# A minibinder against a NodB homology domain

A tryptophan on a loop of the target lies among side chains from both a strand and a helix of an 88-residue minibinder. The target is a NodB homology domain-containing protein from a candidate division KSB1 bacterium.

Target sequence: MPELFIKLMPRLWFRAPMQTNQIYLTFDDGPHPERTPFILEVLDHFDIPATFFLIGKRAQRNPDFVRRIAARHRIGNHTWNHPNLRWQNARVFAAELESTRKLLEDLSGASVRLFRPPYGAFGPSLAHYARAHDHQIVLWQILPWDFRPERSAQEISDCILRHAAGGSIIVLHDGHSCAEKTSIALRSCLPLLLEQGYQFSALPNHFCEETAATIMAQSGNDRS

Starting binder: MMKLANLEVYPLSDGQFFLYIELEDEDTGNRLPFGFIAQFPNGEPTEEEVRKEVEKHLDEAVSAYPAYAPFKEEILEKLVKGIMKALS

This is the structural model for those sequences.
Amino acid sequence: MPELFIKLMPRLWFRAPMQTNQIYLTFDDGPHPERTPFILEVLDHFDIPATFFLIGKRAQRNPDFVRRIAARHRIGNHTWNHPNLRWQNARVFAAELESTRKLLEDLSGASVRLFRPPYGAFGPSLAHYARAHDHQIVLWQILPWDFRPERSAQEISDCILRHAAGGSIIVLHDGHSCAEKTSIALRSCLPLLLEQGYQFSALPNHFCEETAATIMAQSGNDRS
Amino acid sequence: MMKLANLEVYPLSDGQFFLYIELEDEDTGNRLPFGFIAQFPNGEPTEEEVRKEVEKHLDEAVSAYPAYAPFKEEILEKLVKGIMKALS
């Protein structure tokens, strides 16, 4: 099982590829002026940096929220219109990914390399496109189903507590009506995870151990 | 000539599985990757329910990339078997 993740990690991130006590909270579908603040407040309360995969058309309508998020958190690309990209082509990818990346980079002043495809859906064309255009596909290990109306805050909290481990990438949703419920769930589970010795971080653009090894290997090969 | 180069079933949290398939063009070495998440949010799907969910995604893949067609039955049976093993 771990070896399969190591083989996939250069292309797809489900978790950190090394042993760590870091957990990575990630939030999809924002920014939303009424809903995202519930999530930002709980993250501020616990002093936890996170990663937000933003929808381009929502970011365009809410530029000050993008700047507010970027001040303390990592920004990722969640496409312009949130379409299913699995069987689409490069023209659609350019329209959805590159326009969103440019907007988010302009608003945040930071590089936006992280990309989460809507629904976790990708096919061969998107996989090739993402590699060729320096989009790092980020998926998840833990989805607590927070967007489902029948899931209670307690059930979301229990799912996180049951499955979280060092290196986990957790997907939650700040852009949906569930955001307040999700914030309540986080207030319940975060103190317990902190007591267990976990730490929380935004996703890096590159994981350090792989990046260092890649740099050293490339330096040696590039002189040939 | 295409070959089935990789097939992975990875359990995620609560009723989710990441499924990864890769064909390789033996003449060029080019890879044709395809991945999806099978989701059973109510838990405890039957084998028939698992097969229906997986086959839906494979039929879409075959429609988009006919190169998958010769491998569909092998891929389907291996993915369903992997999911059922993880659920048991």

All structures and outcomes here are computed predictions about the interface, not measurements. Every mutation is made on the binder, in the parent sequence, meaning the best design so far.

## The binder's first hairpin

Binder L12 rests against target F14 and Q141, while binder Q16 hydrogen-bonds to target W140 and the L143 backbone. Do L12→I and Q16→E give better predicted affinity than the parent sequence? No, far poorer. No reliable bound arrangement emerges. Glutamate cannot donate a hydrogen bond as glutamine does, and isoleucine branches closer to the backbone, so either could be responsible.

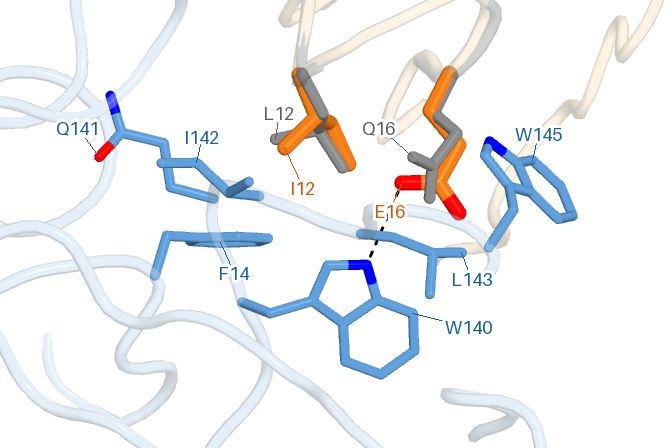
Q16→E and L12→I near target F14, W140 and L143, with old side chains gray, new ones orange and target residues blue. Throughout, dashed lines are the polar contacts of just the one model drawn; the text counts only contacts that most of the models share.

Binder E60 forms a salt bridge with target R86 and leans on W87, the loop tryptophan. Is E60→L, together with L12→R beside target F14, a predicted upgrade? No, a downgrade. R12 hydrogen-bonds to the target's W140 backbone, but L60 cannot keep the salt bridge. The binder also shifts and loses its polar links to target R11, which may add to the cost.

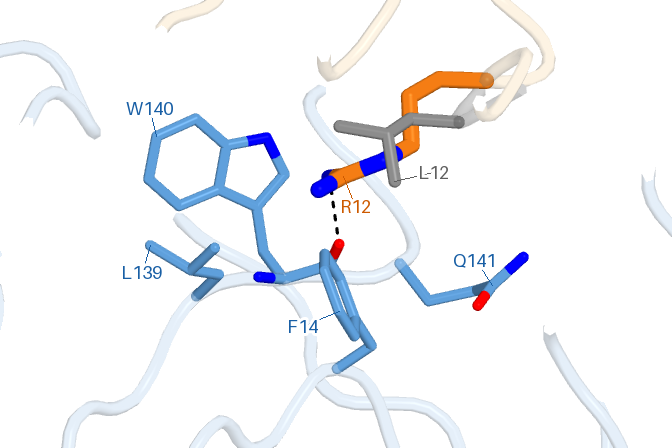
L12→R near target F14, W140 and Q141.

Binder F18 sits among target L12, F14, F122 and L139. How is binding predicted to respond to F18→Y, with L12→K and Q16→N in the hairpin positions beside target Q141 and W140? It is severely impaired, and the binder cannot be placed with confidence. A charge near nonpolar groups or an amide too short to reach its partners could explain this, but the mutations cannot be separated.

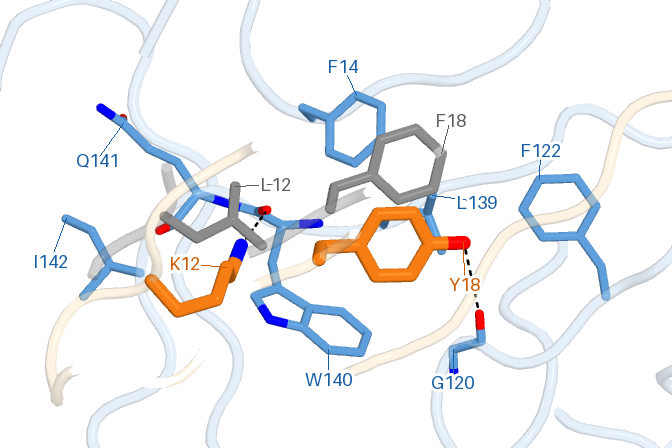
F18→Y and L12→K near target F14, F122 and L139.

At the hairpin's tip, binder D14 makes a salt bridge with target R162 and a hydrogen bond with H163. What is the predicted verdict on D14→N? Detrimental. N14 contacts target W145 instead, and binder Q16 loses its bond to the L143 backbone. Since the side chain hardly changes size, the negative charge probably matters.

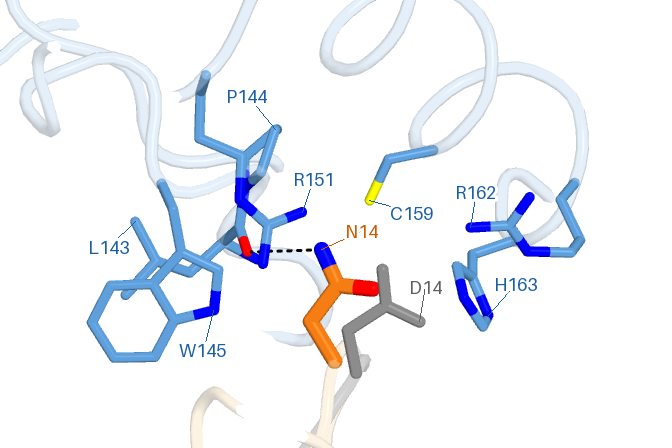
D14→N near target W145, R162 and H163.

## The target's helices and the W87 loop

Binder E8 lies against target L4. Is the E8→S variant a predicted improvement over the parent sequence? No, it is on par. S8 only grazes target F5, binder Y10 picks up target P2, and the polar links to target R11 disappear. This edge of the interface appears forgiving.

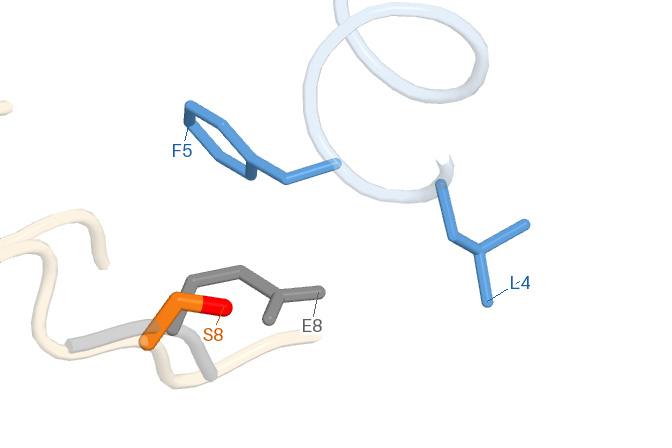
E8→S near target L4 and F5.

Does E60→Y, replacing the glutamate that pairs with target R86 and touches W87, raise predicted affinity? No, it stays about equal. The ring lies against both residues, and binder G35 gains a backbone hydrogen bond with target F122. These contacts may offset the lost salt bridge.

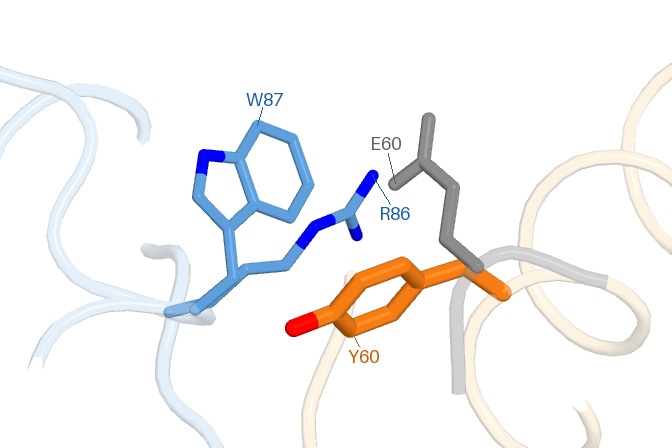
E60→Y near target R86 and W87.

Binder Y20 nestles against target L8, L12 and F122 and hydrogen-bonds to R11. Is Y20→Q a predicted upgrade? No, a large downgrade, leaving no dependable model of the complex. Glutamine can still form hydrogen bonds, so the ring is probably what this nonpolar patch needs.

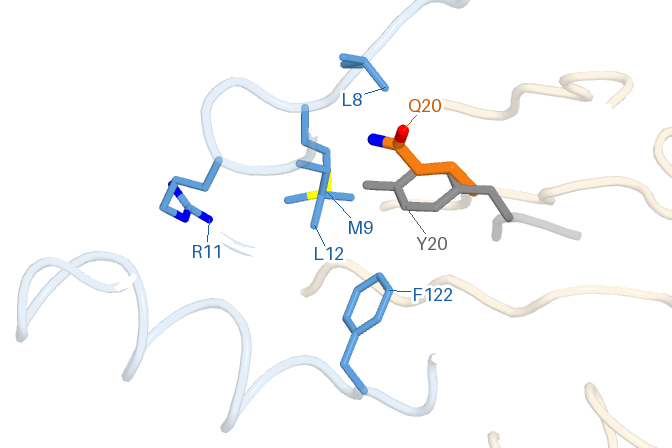
Y20→Q near target L8, R11, L12 and F122.

Binder F34 touches target W87, and binder N42 only brushes target R148. How is binding expected to change with F34→M and N42→D, plus Y20→F in that same nonpolar patch? It improves, and this variant becomes the parent sequence. F20 keeps the nonpolar contacts without the bond to target R11, and M34 stays on W87. D42 forms a salt bridge with target R148, despite the like charge of E150 nearby. Binder G35 and Y65 also bond to the target backbone at F122 and S125. The salt bridge is a plausible contributor, though no mutation is tested alone.

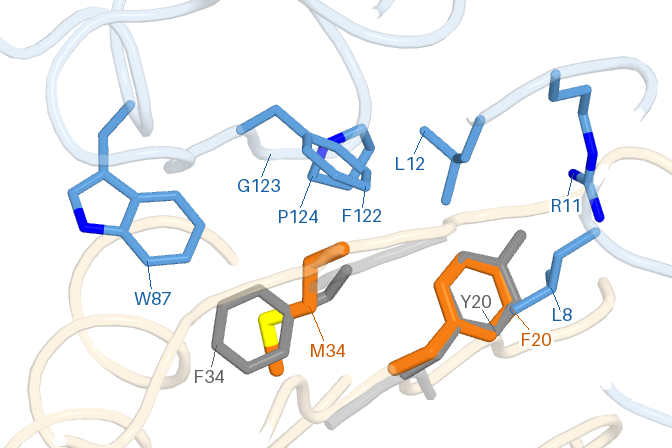
Y20→F and F34→M near target L8, L12, W87 and F122.

Binder L32 rests on target P124. What is the computed verdict on L32→M? Beneficial, so it is carried forward. M32 touches the same proline, while elsewhere binder E8 gains a salt bridge with target K7. Flexible methionine may fit better, but the local contacts do not explain the gain.

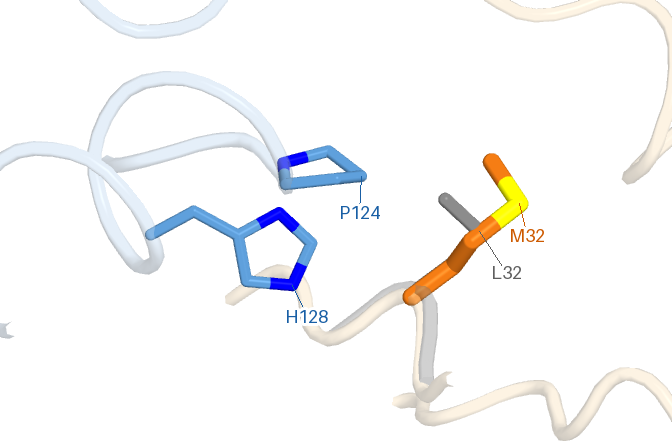
L32→M near target P124 and H128.

## Along the target's W140 loop

Binder L12 now touches target F5, F14 and Q141, and binder D14 holds target R162, H163 and W145. Is the variant with L12→F and D14→E a predicted improvement? No, a step backward. F12 adds target W140, and E14 keeps its partners while adding a salt bridge with target R151. The contacts do not account for the loss, although larger side chains might strain the hairpin.

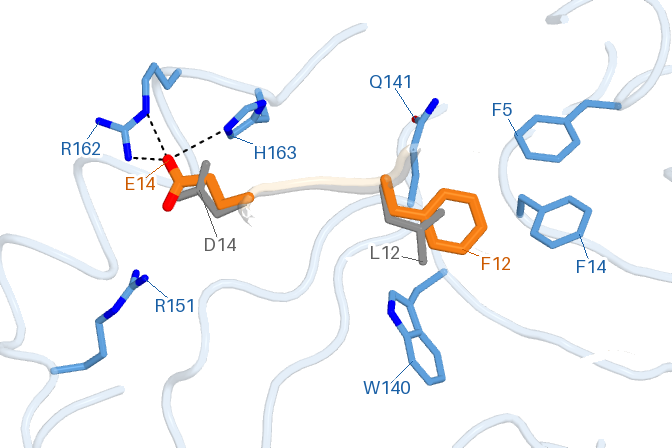
D14→E and L12→F near target F14, W140, R151 and R162.

Binder S13 pairs backbone to backbone with target Q141 and hydrogen-bonds to the L143 backbone. Binder I37 touches target W140, and binder E60 still pairs with R86. Do S13→H, I37→L and E60→D give better predicted affinity? No, far poorer. H13 bonds to target H163 but loses both backbone links. L37 stays on W140, and D60 gives up the salt bridge. Histidine may be too bulky to let the backbones meet, though the other mutations could share the blame.

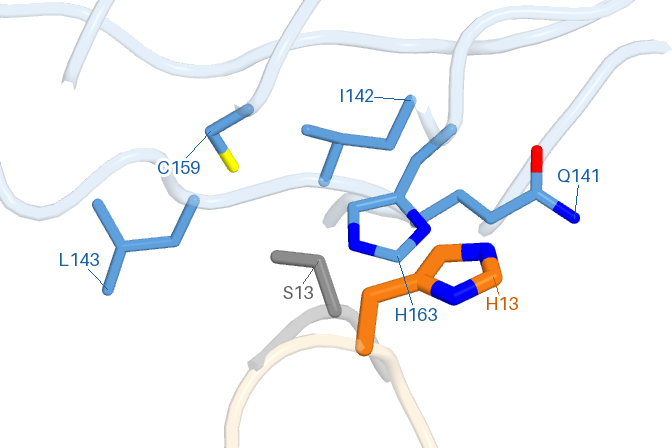
S13→H near target Q141, L143 and H163.

Binder N6 makes only glancing contact with target K7. Is N6→E, with I37→P beside target W140, a predicted upgrade? Yes, and both mutations join the parent sequence. E6 forms a salt bridge with K7, P37 touches target Y119 and G120 as well as W140, and binder F36 reaches target A121. Binder F18 and M34 lose contact with target L12 and W87, respectively. Charge pairing, the proline's compact fit, or both may explain the gain.

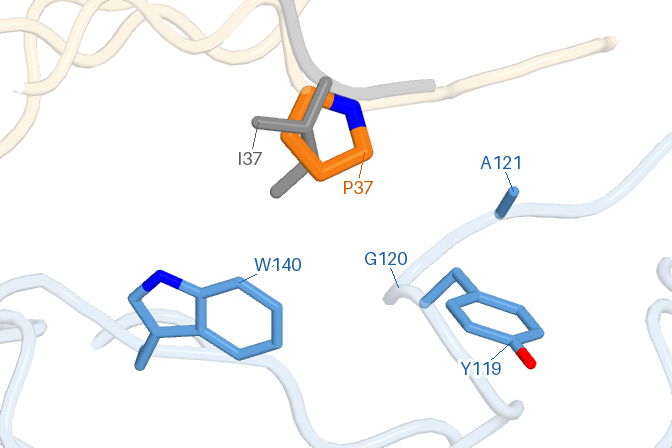
I37→P near target Y119, G120 and W140.

## The surface around target F122

Binder F18 now lies against target F14, F122 and L139. How does F18→Y alone affect predicted binding? It is essentially unchanged. The ring keeps its neighbours and the hydroxyl bonds to the target's G120 backbone, while binder P37 slips off W140. Although the parent sequence differs, this suggests that the earlier collapse with Y18 owed more to K12 or N16.

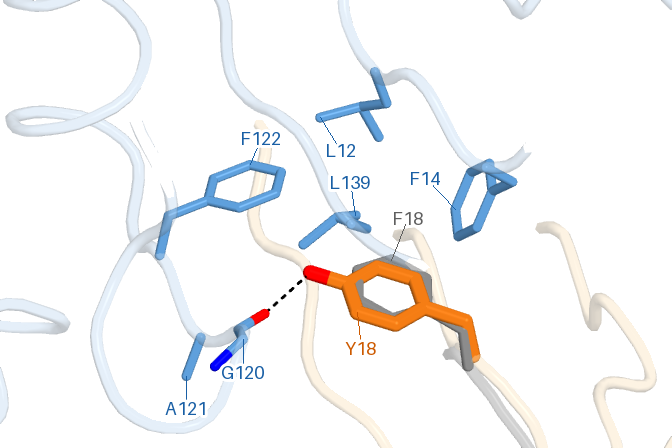
F18→Y near target F14, G120, F122 and L139.

Binder E8 pairs with target K7, while binder P33 and F36 touch target P124 and A121, respectively. What is the predicted verdict on E8→Y, P33→W and F36→T? Strongly detrimental. Y8 trades the salt bridge for target L4, and T36 touches target R86. W33 reaches target R11, L12, F122 and A127, while binder F20 loses F122. The tryptophan may crowd out existing contacts, but its effect is not isolated.

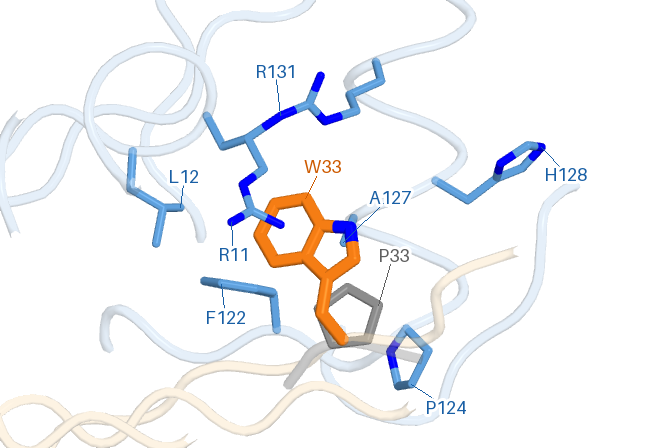
P33→W near target R11, L12, F122 and A127.

Is the variant with F36→S and E60→K, replacing the binder's contacts with target A121 and R86, a predicted improvement? No, a step backward. S36 hydrogen-bonds to R86, while K60 keeps only target W87. Tyrosine was tolerated at binder position 60, so the missing salt bridge is probably not the whole reason. A positive charge near arginine or the loss of the F36 ring may matter more.

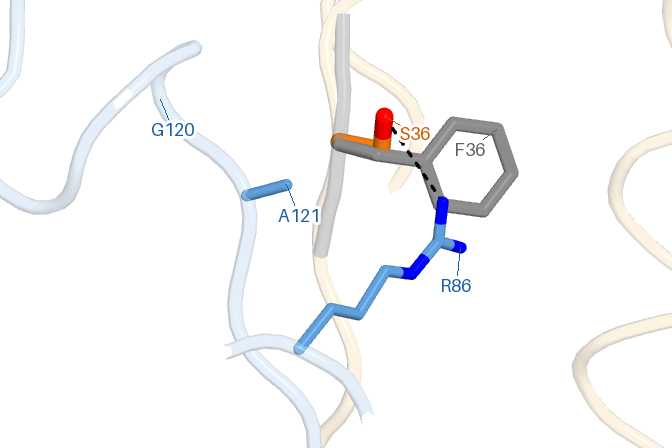
F36→S near target R86, G120 and A121.

Binder L12 now contacts target F5, W140 and Q141, and binder Q16 still bonds to target W140 and L143. Do L12→H and Q16→W give better predicted affinity? No, poorer. H12 touches target F14 and Q141. W16 spreads across target W140, L143 and W145 and bonds to the Q141 backbone, but glutamine's bonds vanish, as do the salt bridges to target K7. The added bulk may not repay those losses.

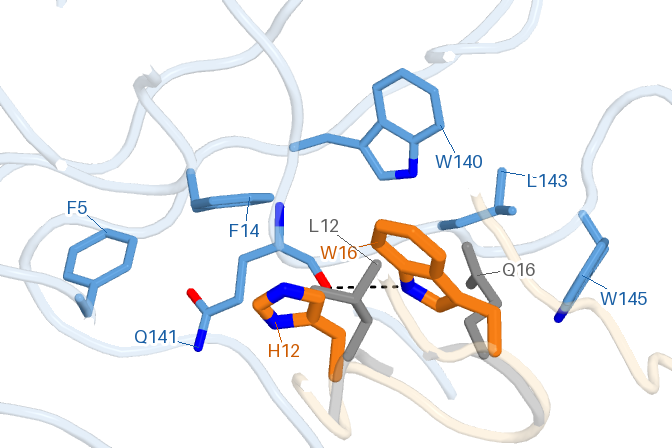
Q16→W and L12→H near target F14, W140, Q141 and W145.

## What the target asks of a binder

The best design carries N6→E, Y20→F, L32→M, F34→M, I37→P and N42→D. It is predicted to bind far better than the starting binder, with a confidently modelled interface.

Final binder: MMKLAELEVYPLSDGQFFLFIELEDEDTGNRMPMGFPAQFPDGEPTEEEVRKEVEKHLDEAVSAYPAYAPFKEEILEKLVKGIMKALS

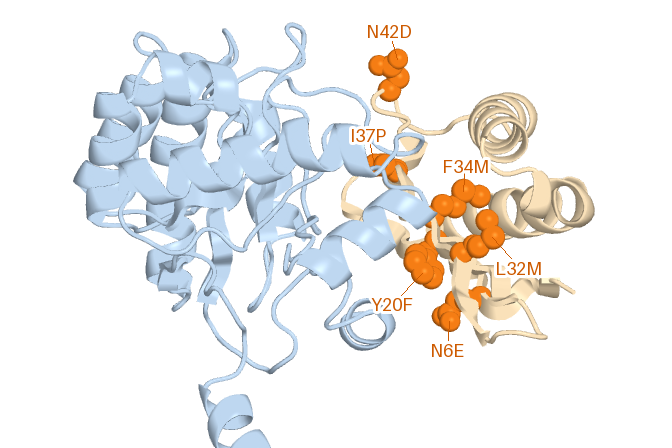
The final complex, with the target pale blue, the binder pale orange and side chains that differ from the start as orange spheres.

The predictions favor aromatic rings at binder positions 18 and 20, against the nonpolar surface around target F122. Phenylalanine or tyrosine serves at either, while glutamine at 20 should be avoided. Along the third strand, they favor M32 against target P124 and, with less direct evidence, P33, F36 and P37.

Beside target W140 to L143, the predictions favor keeping binder L12, a small S13 and the amide of Q16. Every variant altering these scores lower, though always with accompanying mutations.

Around the edges, they favor acidic side chains facing the target's positive charges. The clearest case is binder D14 at target R162, and the best design also pairs binder E6 with K7 and D42 with R148. Binder E60 or Y60 suits target R86 and W87, whereas lysine there is suspect. Bulk added only to reach more of the target is best avoided, since extra contacts often come without better predicted binding.